Designing a nanobody against a RimJ/RimL family N-acetyltransferase, one change at a time

The target is a RimJ/RimL family protein N-acetyltransferase from Actinomycetes.

Target sequence, possibly one domain of the protein: MSVFAQAVHALLDVVRSRAVTWGCRRLYLTSEPDNTAAHSAWTNLGFTNVPGDHNVNGVSVITDFKGPDKSRAVYELIIK

Starting nanobody sequence: EVQLVESGGGLVQAGGSLRLSCVASGITIISDNMAWYRQPPGNERDWVATIRGGSTRYADSVKGRFTVSRDNAKNTLYLQMNSLEPEDTATYYCWDISRFIWGQGTLVTVSS

In silico complex, binder last:
Amino acid sequence: MSVFAQAVHALLDVVRSRAVTWGCRRLYLTSEPDNTAAHSAWTNLGFTNVPGDHNVNGVSVITDFKGPDKSRAVYELIIK
Amino acid sequence: EVQLVESGGGLVQAGGSLRLSCVASGITIISDNMAWYRQPPGNERDWVATIRGGSTRYADSVKGRFTVSRDNAKNTLYLQMNSLEPEDTATYYCWDISRFIWGQGTLVTVSS
Repeated sequence: MSVFAQAVHALLDVVRSRAVTWGCRRLYLTSEPDNTAAHSAWTNLGFTNVPGDHNVNGVSVITDFKGPDKSRAVYELIIK
Repeated sequence: EVQLVESGGGLVQAGGSLRLSCVASGITIISDNMAWYRQPPGNERDWVATIRGGSTRYADSVKGRFTVSRDNAKNTLYLQMNSLEPEDTATYYCWDISRFIWGQGTLVTVSS
């Protein structure tokens, strides 16, 4: 297990704990449509790829998410 | 504070029609970029339709049968569903894409 992966998990645990304290229910991240490395990283951390209107290299993508020609893959983590 | 509330769901026979409404509260205007999603019983959420300004996009499974529209004066997003099929049975959610706010959902059951 890489030290980087351990650090990311620890930071996410802190963010999750803070979100619970504040009553937040969901966390969101976005990435460029063709960033399969980000997809793997976020899904391994428990995020779900929000279903979009099309796929790019197996990643679900929402057309024009941030405006014209600014499509994004969107990831959601539900805080329990 | 900001909430989306869907309504208009119910039980309908195949071939029938329903109009769903999504009313926003806690804001003066719904976002330009709004979507409808649906979650079939026991499964994951699927994209149904998006409206961005005056542009609309639809999932292939609903094209020609469903129409998304909005009334900004009423802070309301609509989904007109025609020629309903049993496969359309799901809880329907509206999503304010820019604000990352989901509604609570409204159940649509289409009987054969």

None of these binders has been made or tested in a laboratory; the structures and the effects on binding described here are all computed predictions.

1. The first trial makes the change R52T in the binder's second CDR loop (residues are counted straight along each chain, not by an antibody scheme). R52 is long and positively charged, but it only grazes the target's D64 and P68. Should R52T be made, recognition of the target is predicted to continue unaltered, so the starting design stays the incumbent and R52 stays in it. The shorter, uncharged T52 has no lasting contact with the target. R52 had little hold to begin with, which probably explains why so little is lost.

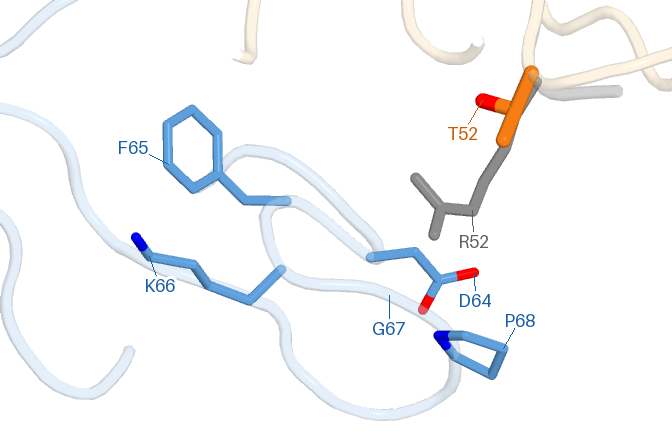
R52T in close-up, with the old side chain in gray, the new one in orange and the target's D64, F65, K66, G67 and P68 in blue. Only one of the repeated predictions is pictured each time, with dashes for its possible hydrogen bonds; the description keeps to bonds found in a majority of the models.

2. Next comes N33Y, in the first CDR loop. N33 is a small polar residue that makes only light contact with the target's D64 and F65, and tyrosine brings an aromatic ring with a hydroxyl group. With N33Y, the binder is predicted to hold the target just as firmly as the incumbent, and the change is not kept. The model does show new contacts: the Y33 side chain hydrogen-bonds to the backbone of the target's T63 and rests against F65, while the binder's R45 forms a salt bridge with the target's E76. Why these bring no predicted gain is not clear from the contacts.

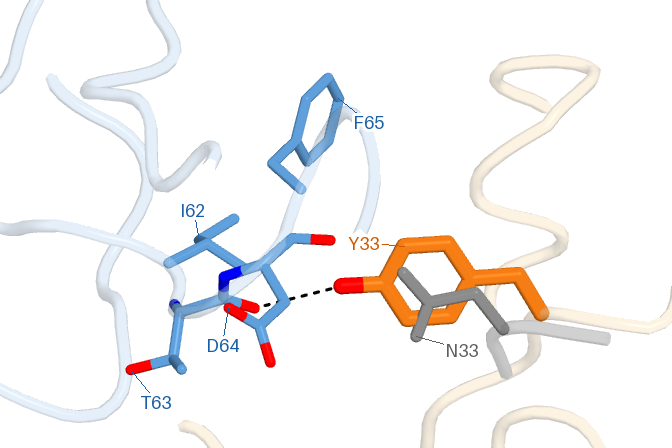
N33Y in close-up, beside the target's I62, T63, D64 and F65.

3. This trial returns to position 52 with R52S, which puts a small polar residue where the incumbent has its loosely placed arginine. As before, R52 does no more than brush the target's D64 and P68. With R52S in place, the binder is expected to match the incumbent, which remains unchanged. S52 makes no stable contact of its own, though the side chain of the binder's N33 now hydrogen-bonds to the backbone of the target's D64. As with R52T, the likely reason for the flat result is that R52 contributed little that could be lost.

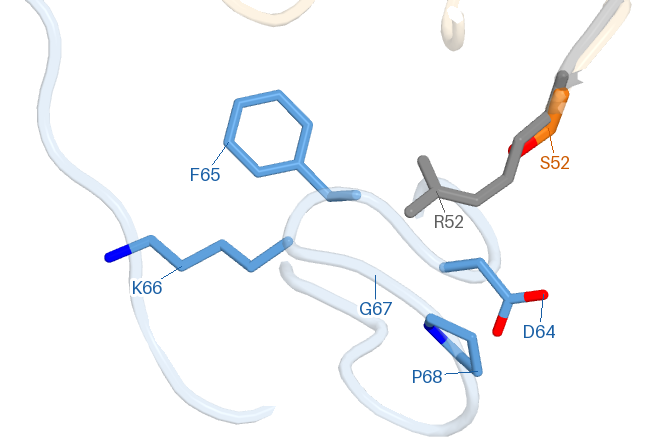
R52S in close-up, beside the target's D64, F65, K66, G67 and P68.

4. Attention moves to the third CDR loop with F100K. In the incumbent, F100 lies against two aromatic residues of the target, Y28 and F65. The change swaps its ring for a flexible chain ending in a positive charge. Should F100K be made, recognition of the target is predicted to deteriorate sharply, and F100 stays. The model does not place K100 reliably, so no new contacts can be read from it. A plausible reason is that a charged group is a poor substitute for a greasy ring beside Y28 and F65.

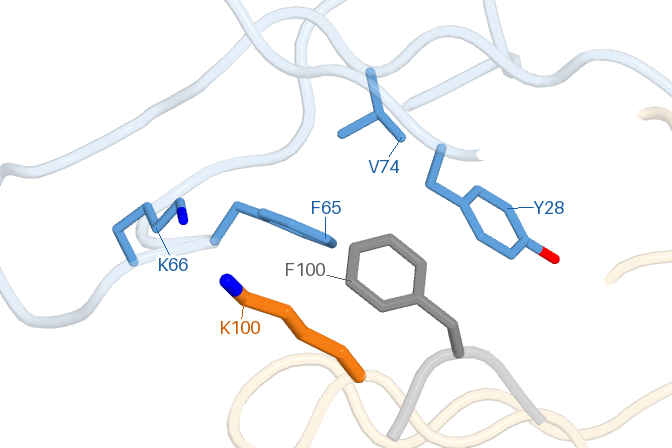
F100K in close-up, beside the target's Y28, F65, K66 and V74.

5. F100N tests the same position with a side chain that is polar but carries no charge. The residue being replaced is again F100, resting on the target's Y28 and F65. With F100N, the binder is predicted to hold the target less firmly than the incumbent, so the change is dropped. The drop is plain, though not as large as the one predicted for F100K. N100 has no dependable position in the model either. Asparagine is smaller than phenylalanine and much more polar, and either difference could account for the predicted loss.

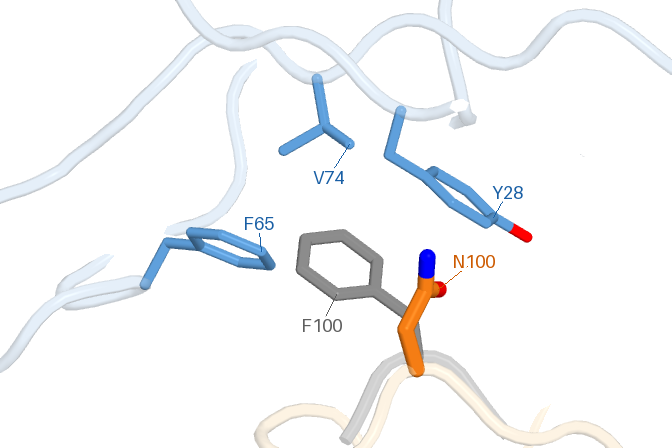
F100N in close-up, beside the target's Y28, F65 and V74.

6. With F100D, position 100 receives a short side chain with a negative charge. It would take over from F100 beside the target's Y28 and F65. With F100D in place, the binder is expected to underperform the incumbent by a wide margin, and F100 is retained. The placement of D100 is too uncertain to describe any contacts. Taken with the two trials before it, this suggests that polarity is unwelcome here and that a full charge of either sign is worse still.

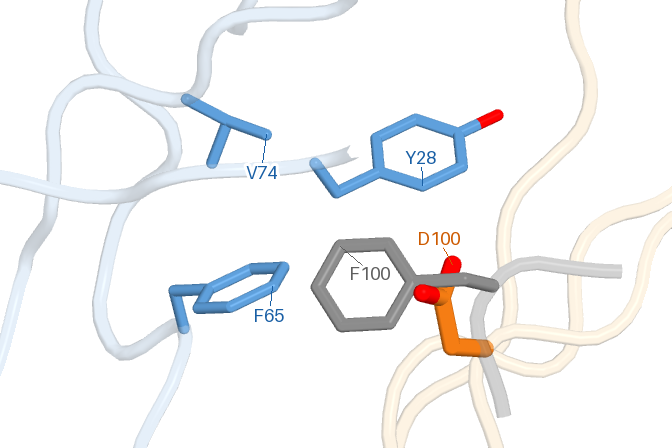
F100D in close-up, beside the target's Y28, F65 and V74.

7. Here two changes are made together, N33F in the first CDR loop and R52H in the second. N33 touches the target's D64 and F65 only lightly, and R52 does the same with D64 and P68. Should N33F and R52H be made, recognition of the target is predicted to improve, so both are carried forward in a new incumbent. F33 now rests against F65, while H52 still just grazes D64. Contact between two aromatic rings may help, but N33Y also reached F65 without a predicted gain. Since the changes arrived as a pair, neither can be given the credit.

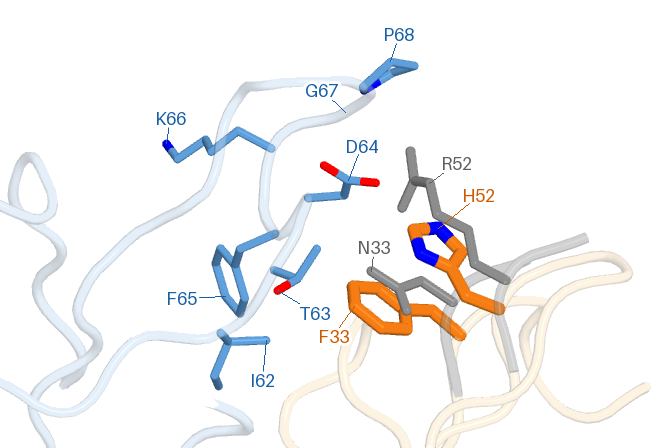
N33F and R52H in close-up, beside the target's I62, T63, D64, F65, K66, G67 and P68.

8. On this new background, F100A cuts the side chain at position 100 down to a single methyl group. F100 still lies against the target's Y28 and F65. With F100A, the binder is predicted to hold the target less firmly than the incumbent, and F100 remains. A100 keeps its contact with Y28 but no longer reaches F65. Alanine is nonpolar, so polarity cannot be the problem this time; the likelier cause is the loss of bulk.

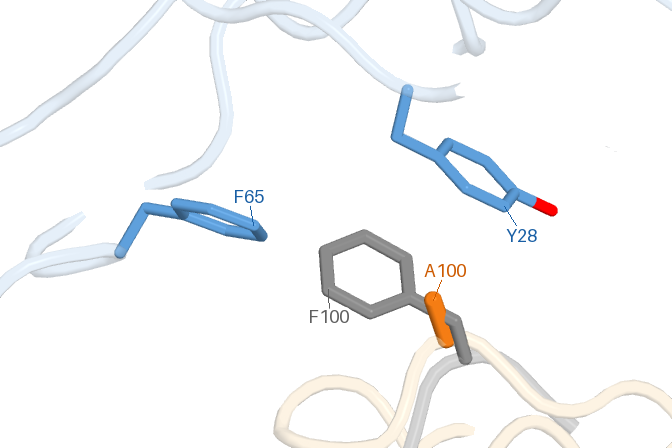
F100A in close-up, beside the target's Y28 and F65.

9. R57L changes a residue in the second CDR loop. In the incumbent, R57 lies along the target's T63, with the acidic D53 nearby; in the starting design it also formed a salt bridge with D53. Leucine offers a nonpolar side chain with no charge. With R57L in place, the binder is expected to fall far short of the incumbent, so R57 is kept. L57 is not placed with any confidence, and its contacts cannot be judged. The loss of a positive charge close to D53 is a reasonable explanation.

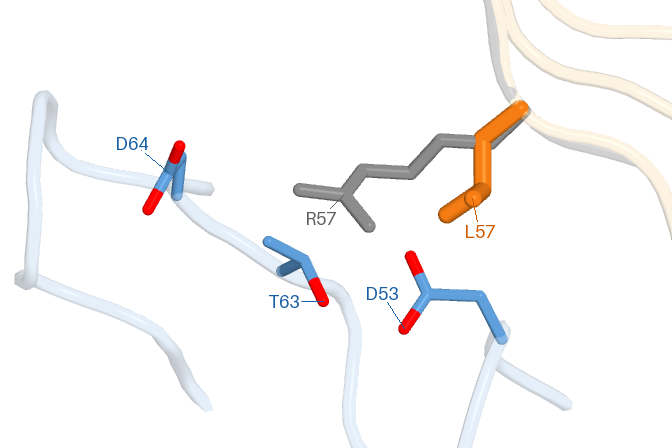
R57L in close-up, with the variant laid onto the earlier design's pose beside the target's D53, T63 and D64.

10. I97V is a small change in the third CDR loop, removing one carbon from a branched, nonpolar side chain. I97 rests against the target's F65. Should I97V be made, recognition of the target is predicted to improve, and V97 joins F33 and H52 in the new incumbent. V97 lies against F65 just as I97 did. The contacts therefore do not explain the predicted gain. They show only that the slightly smaller side chain keeps the same nonpolar neighbor.

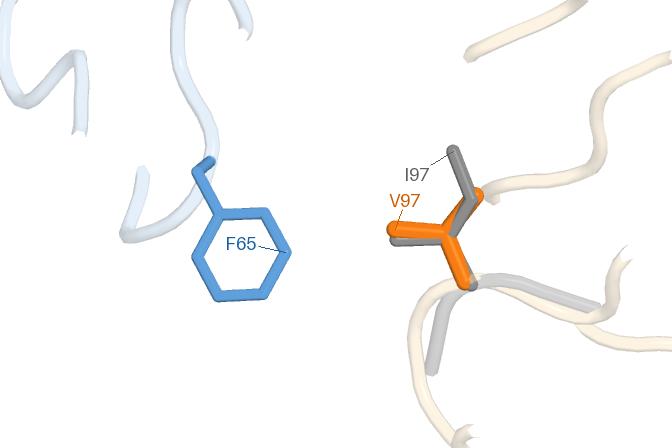
I97V in close-up, beside the target's F65.

11. F100L keeps position 100 nonpolar but replaces the flat ring with a smaller, branched chain. F100 is still the residue in contact with the target's Y28 and F65. With F100L, the binder is predicted to hold the target more firmly than the incumbent, so L100 is carried forward alongside F33, H52 and V97. L100 touches the same pair, Y28 and F65. It seems that a ring is not essential here if the side chain is nonpolar and long enough to reach both. Why leucine should do better than phenylalanine is not evident from the contacts.

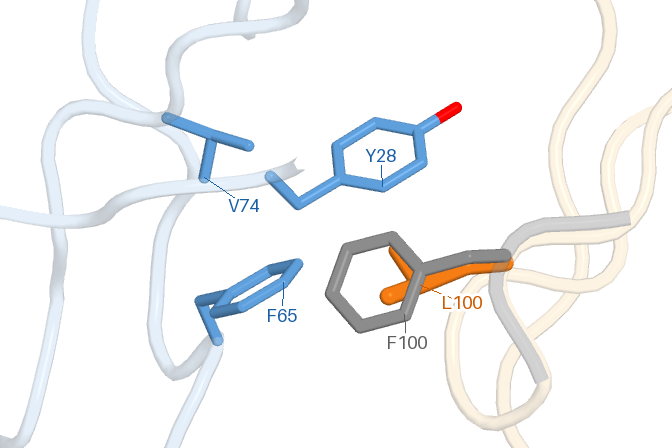
F100L in close-up, beside the target's Y28, F65 and V74.

12. Two changes are tried at once, R57K in the second CDR loop and L100Y in the third. R57 lies against the target's T63, and L100 against Y28 and F65. With R57K and L100Y in place, the binder is expected to match the incumbent, and neither change is adopted. K57 forms a salt bridge with D53 and a hydrogen bond to T63, while Y100 stays against Y28 and F65. Lysine preserves the positive charge and tyrosine preserves a sizeable side chain, which may be why the pair is tolerated. This trial cannot show what each does alone.

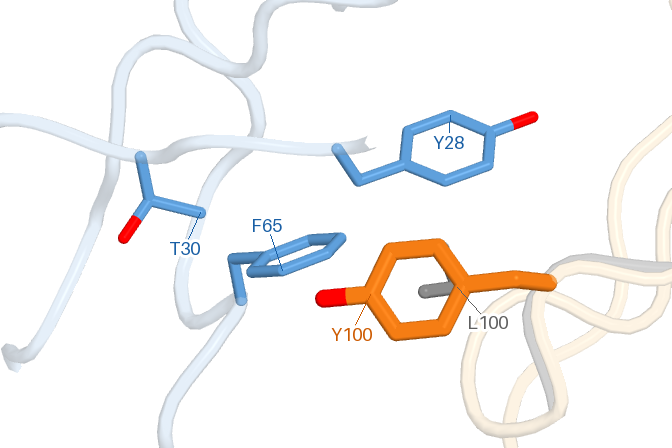
L100Y in close-up, beside the target's Y28, T30 and F65.

13. R57Y puts a large aromatic residue without a positive charge at position 57. The arginine it replaces lies against the target's T63, close to D53. Should R57Y be made, recognition of the target is predicted to deteriorate, and R57 stays in the incumbent. Y57 finds no lasting contact with the target, although the binder's W47 now rests against the target's P51. As with R57L, the missing positive charge is a likely reason. Size alone does not seem to make up for it.

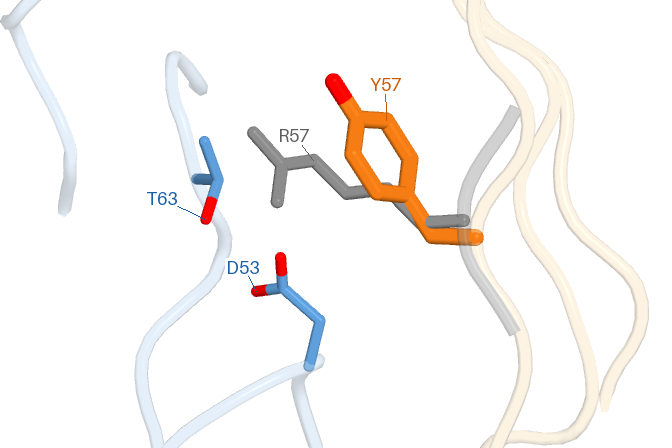
R57Y in close-up, beside the target's D53 and T63.

14. W95L replaces a large aromatic residue in the third CDR loop with a smaller nonpolar one. W95 lies against the target's V50 and I62. With W95L, the binder is predicted to hold the target less firmly than the incumbent, so W95 is kept. L95 makes no stable contact, and the binder's Y37 also loses its place against V50. L100 picks up a contact with the target's V74, but that does not appear to compensate. Leucine is just as greasy as this spot would seem to need, so the probable shortfall is size.

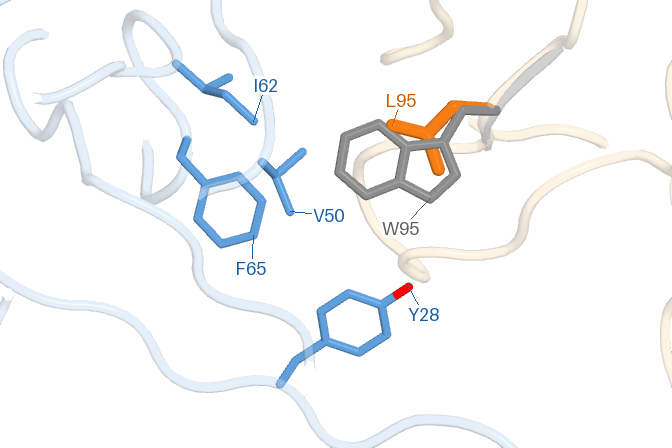
W95L in close-up, beside the target's Y28, V50, I62 and F65.

15. R57K is now tried by itself, exchanging one positively charged side chain for another. R57 is in contact with the target's T63. With R57K in place, the binder is expected to match the incumbent, which keeps its arginine. K57 lies against D53, forms a salt bridge with it and hydrogen-bonds to T63. Set beside the predicted losses for R57L and R57Y, this supports the idea that positive charge is what matters at this position, whether arginine or lysine supplies it.

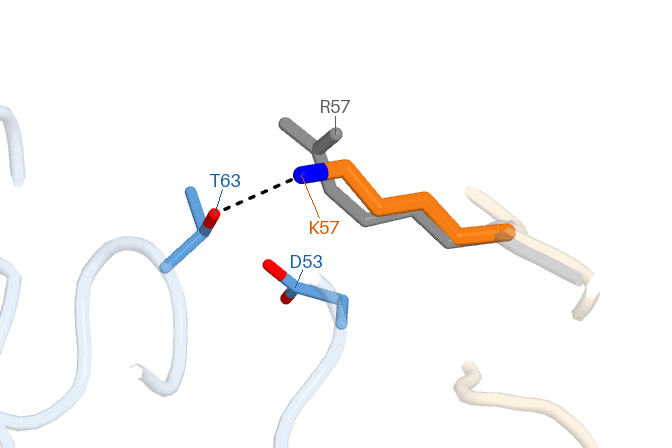
R57K in close-up, beside the target's D53 and T63.

16. W95M and L100W are made together, reducing bulk at one position of the third CDR loop and adding it at another. W95 lies against the target's V50 and I62, and L100 against Y28 and F65. Should W95M and L100W be made, recognition of the target is predicted to deteriorate, and both are set aside. W100 spreads across Y28, V50, I62, F65, V74 and E76, and hydrogen-bonds to E76. R57 also forms a salt bridge with D53. Against that, M95 has no stable contact, Y37 loses V50 and W102 loses its hydrogen bond to Y28. The two effects cannot be separated, but the added contacts evidently do not rescue the predicted binding.

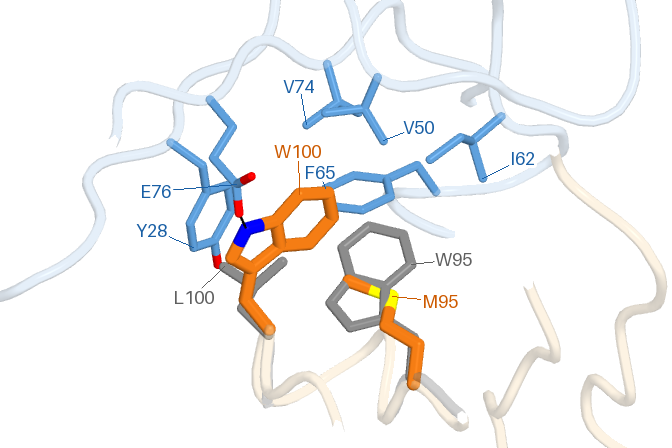
L100W and W95M in close-up, beside the target's Y28, V50, I62, F65, V74 and E76.

17. L100A repeats the cut to a methyl group at position 100, this time starting from leucine. L100 rests on the target's Y28 and F65. With L100A, the binder is predicted to hold the target far less firmly than the incumbent, and L100 stays. A100 remains against Y28 but loses F65, just as it did in F100A. The probable reason is also the same: alanine is nonpolar but too small to serve both neighbors.

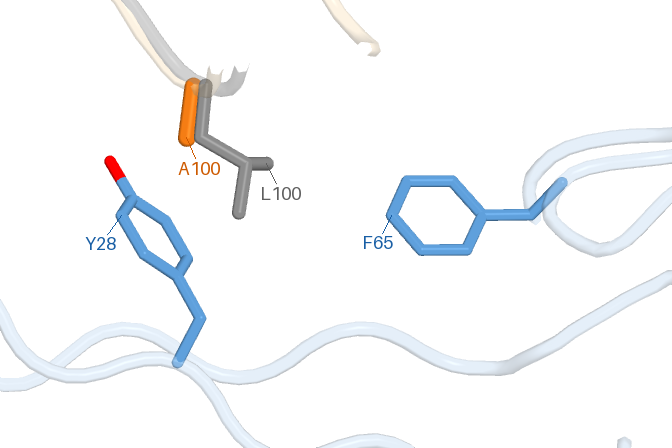
L100A in close-up, beside the target's Y28 and F65.

18. F33L and H52P are tested as a pair, altering the first and second CDR loops. F33 has light contact with the target's I62, T63, D64 and F65, while H52 only brushes D64. With F33L and H52P in place, the binder is expected to underperform the incumbent, so F33 and H52 are both kept. L33 touches only D64 and F65, lightly, and P52 has no lasting contact. A new salt bridge between R57 and the target's D53 does not offset this. The smaller side chain at position 33 may contribute to the predicted loss, but the pair cannot be untangled.

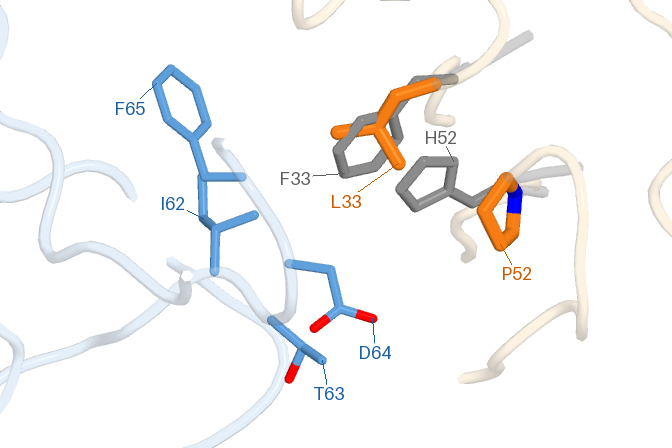
F33L and H52P in close-up, beside the target's I62, T63, D64 and F65.

19. L100Y is made here without any partner. L100 lies against the target's Y28 and F65, and tyrosine would add a ring and a hydroxyl group. Should L100Y be made, recognition of the target is predicted to continue unaltered, and L100 is kept. Y100 rests against the same two residues. Its size and its aromatic ring probably let it stand in for leucine, despite the added polar group.

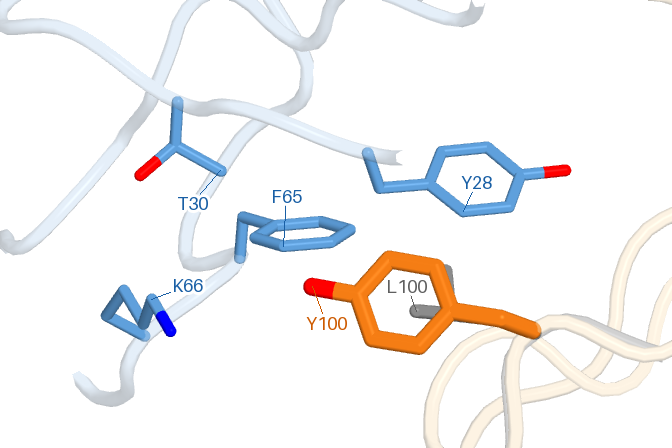
L100Y in close-up, beside the target's Y28, T30, F65 and K66.

The best design overall is therefore the incumbent set in trial 11, which carries N33F, R52H, I97V and F100L. It is predicted to bind far better than the starting nanobody, although its modelled interface is only moderately confident.

Final nanobody sequence: EVQLVESGGGLVQAGGSLRLSCVASGITIISDFMAWYRQPPGNERDWVATIHGGSTRYADSVKGRFTVSRDNAKNTLYLQMNSLEPEDTATYYCWDVSRLIWGQGTLVTVSS

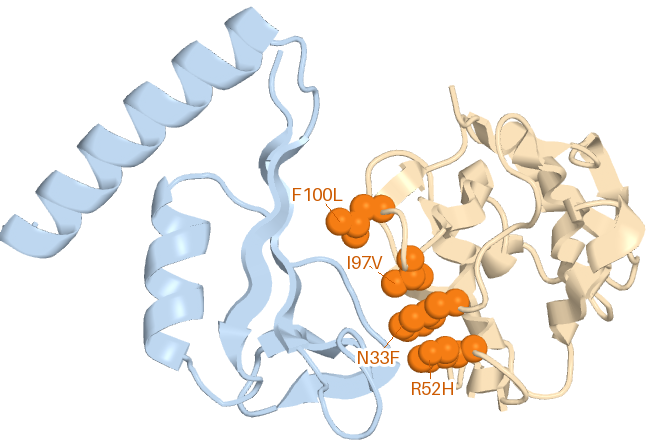
The whole final complex, with the target in pale blue, the binder in pale orange and the side chains that differ from the start as orange spheres.

What this target wants from a binder

The predictions favor a nonpolar center in the third CDR loop, with a positive charge beside it in the second. Position 100 faces the target's Y28 and F65 and needs a side chain big enough to touch both. Leucine is predicted to do better than phenylalanine, and tyrosine to do as well as leucine. Alanine appears too small, asparagine is predicted to weaken binding, and lysine and aspartate look worst of all. Tryptophan was tried only alongside W95M, so its own effect remains unknown.

Position 95 is best left as tryptophan, which covers the target's V50 and I62. Leucine there is predicted to weaken binding, and methionine did no better in a paired trial. Position 97 suits a modest branched, nonpolar side chain against F65, with valine predicted to improve on isoleucine, the only comparison made.

Position 57 calls for a positive charge near the target's D53 and T63. Arginine and lysine are predicted to be equivalent, while leucine and tyrosine are both predicted to cost binding.

Positions 33 and 52 need a more cautious reading. Phenylalanine at 33 with histidine at 52 is a favorable pair in the predictions, and leucine with proline is an unfavorable one, but no trial separates the partners. Single changes at these positions from the starting design made little predicted difference.

Finally, extra contacts are not a reliable guide on their own. N33Y gained several with no predicted benefit, and the broad reach of W100 came with a predicted loss. On this evidence, the predictions favor protecting the nonpolar contacts of positions 95 and 100 and the charge at 57 before seeking new contacts elsewhere.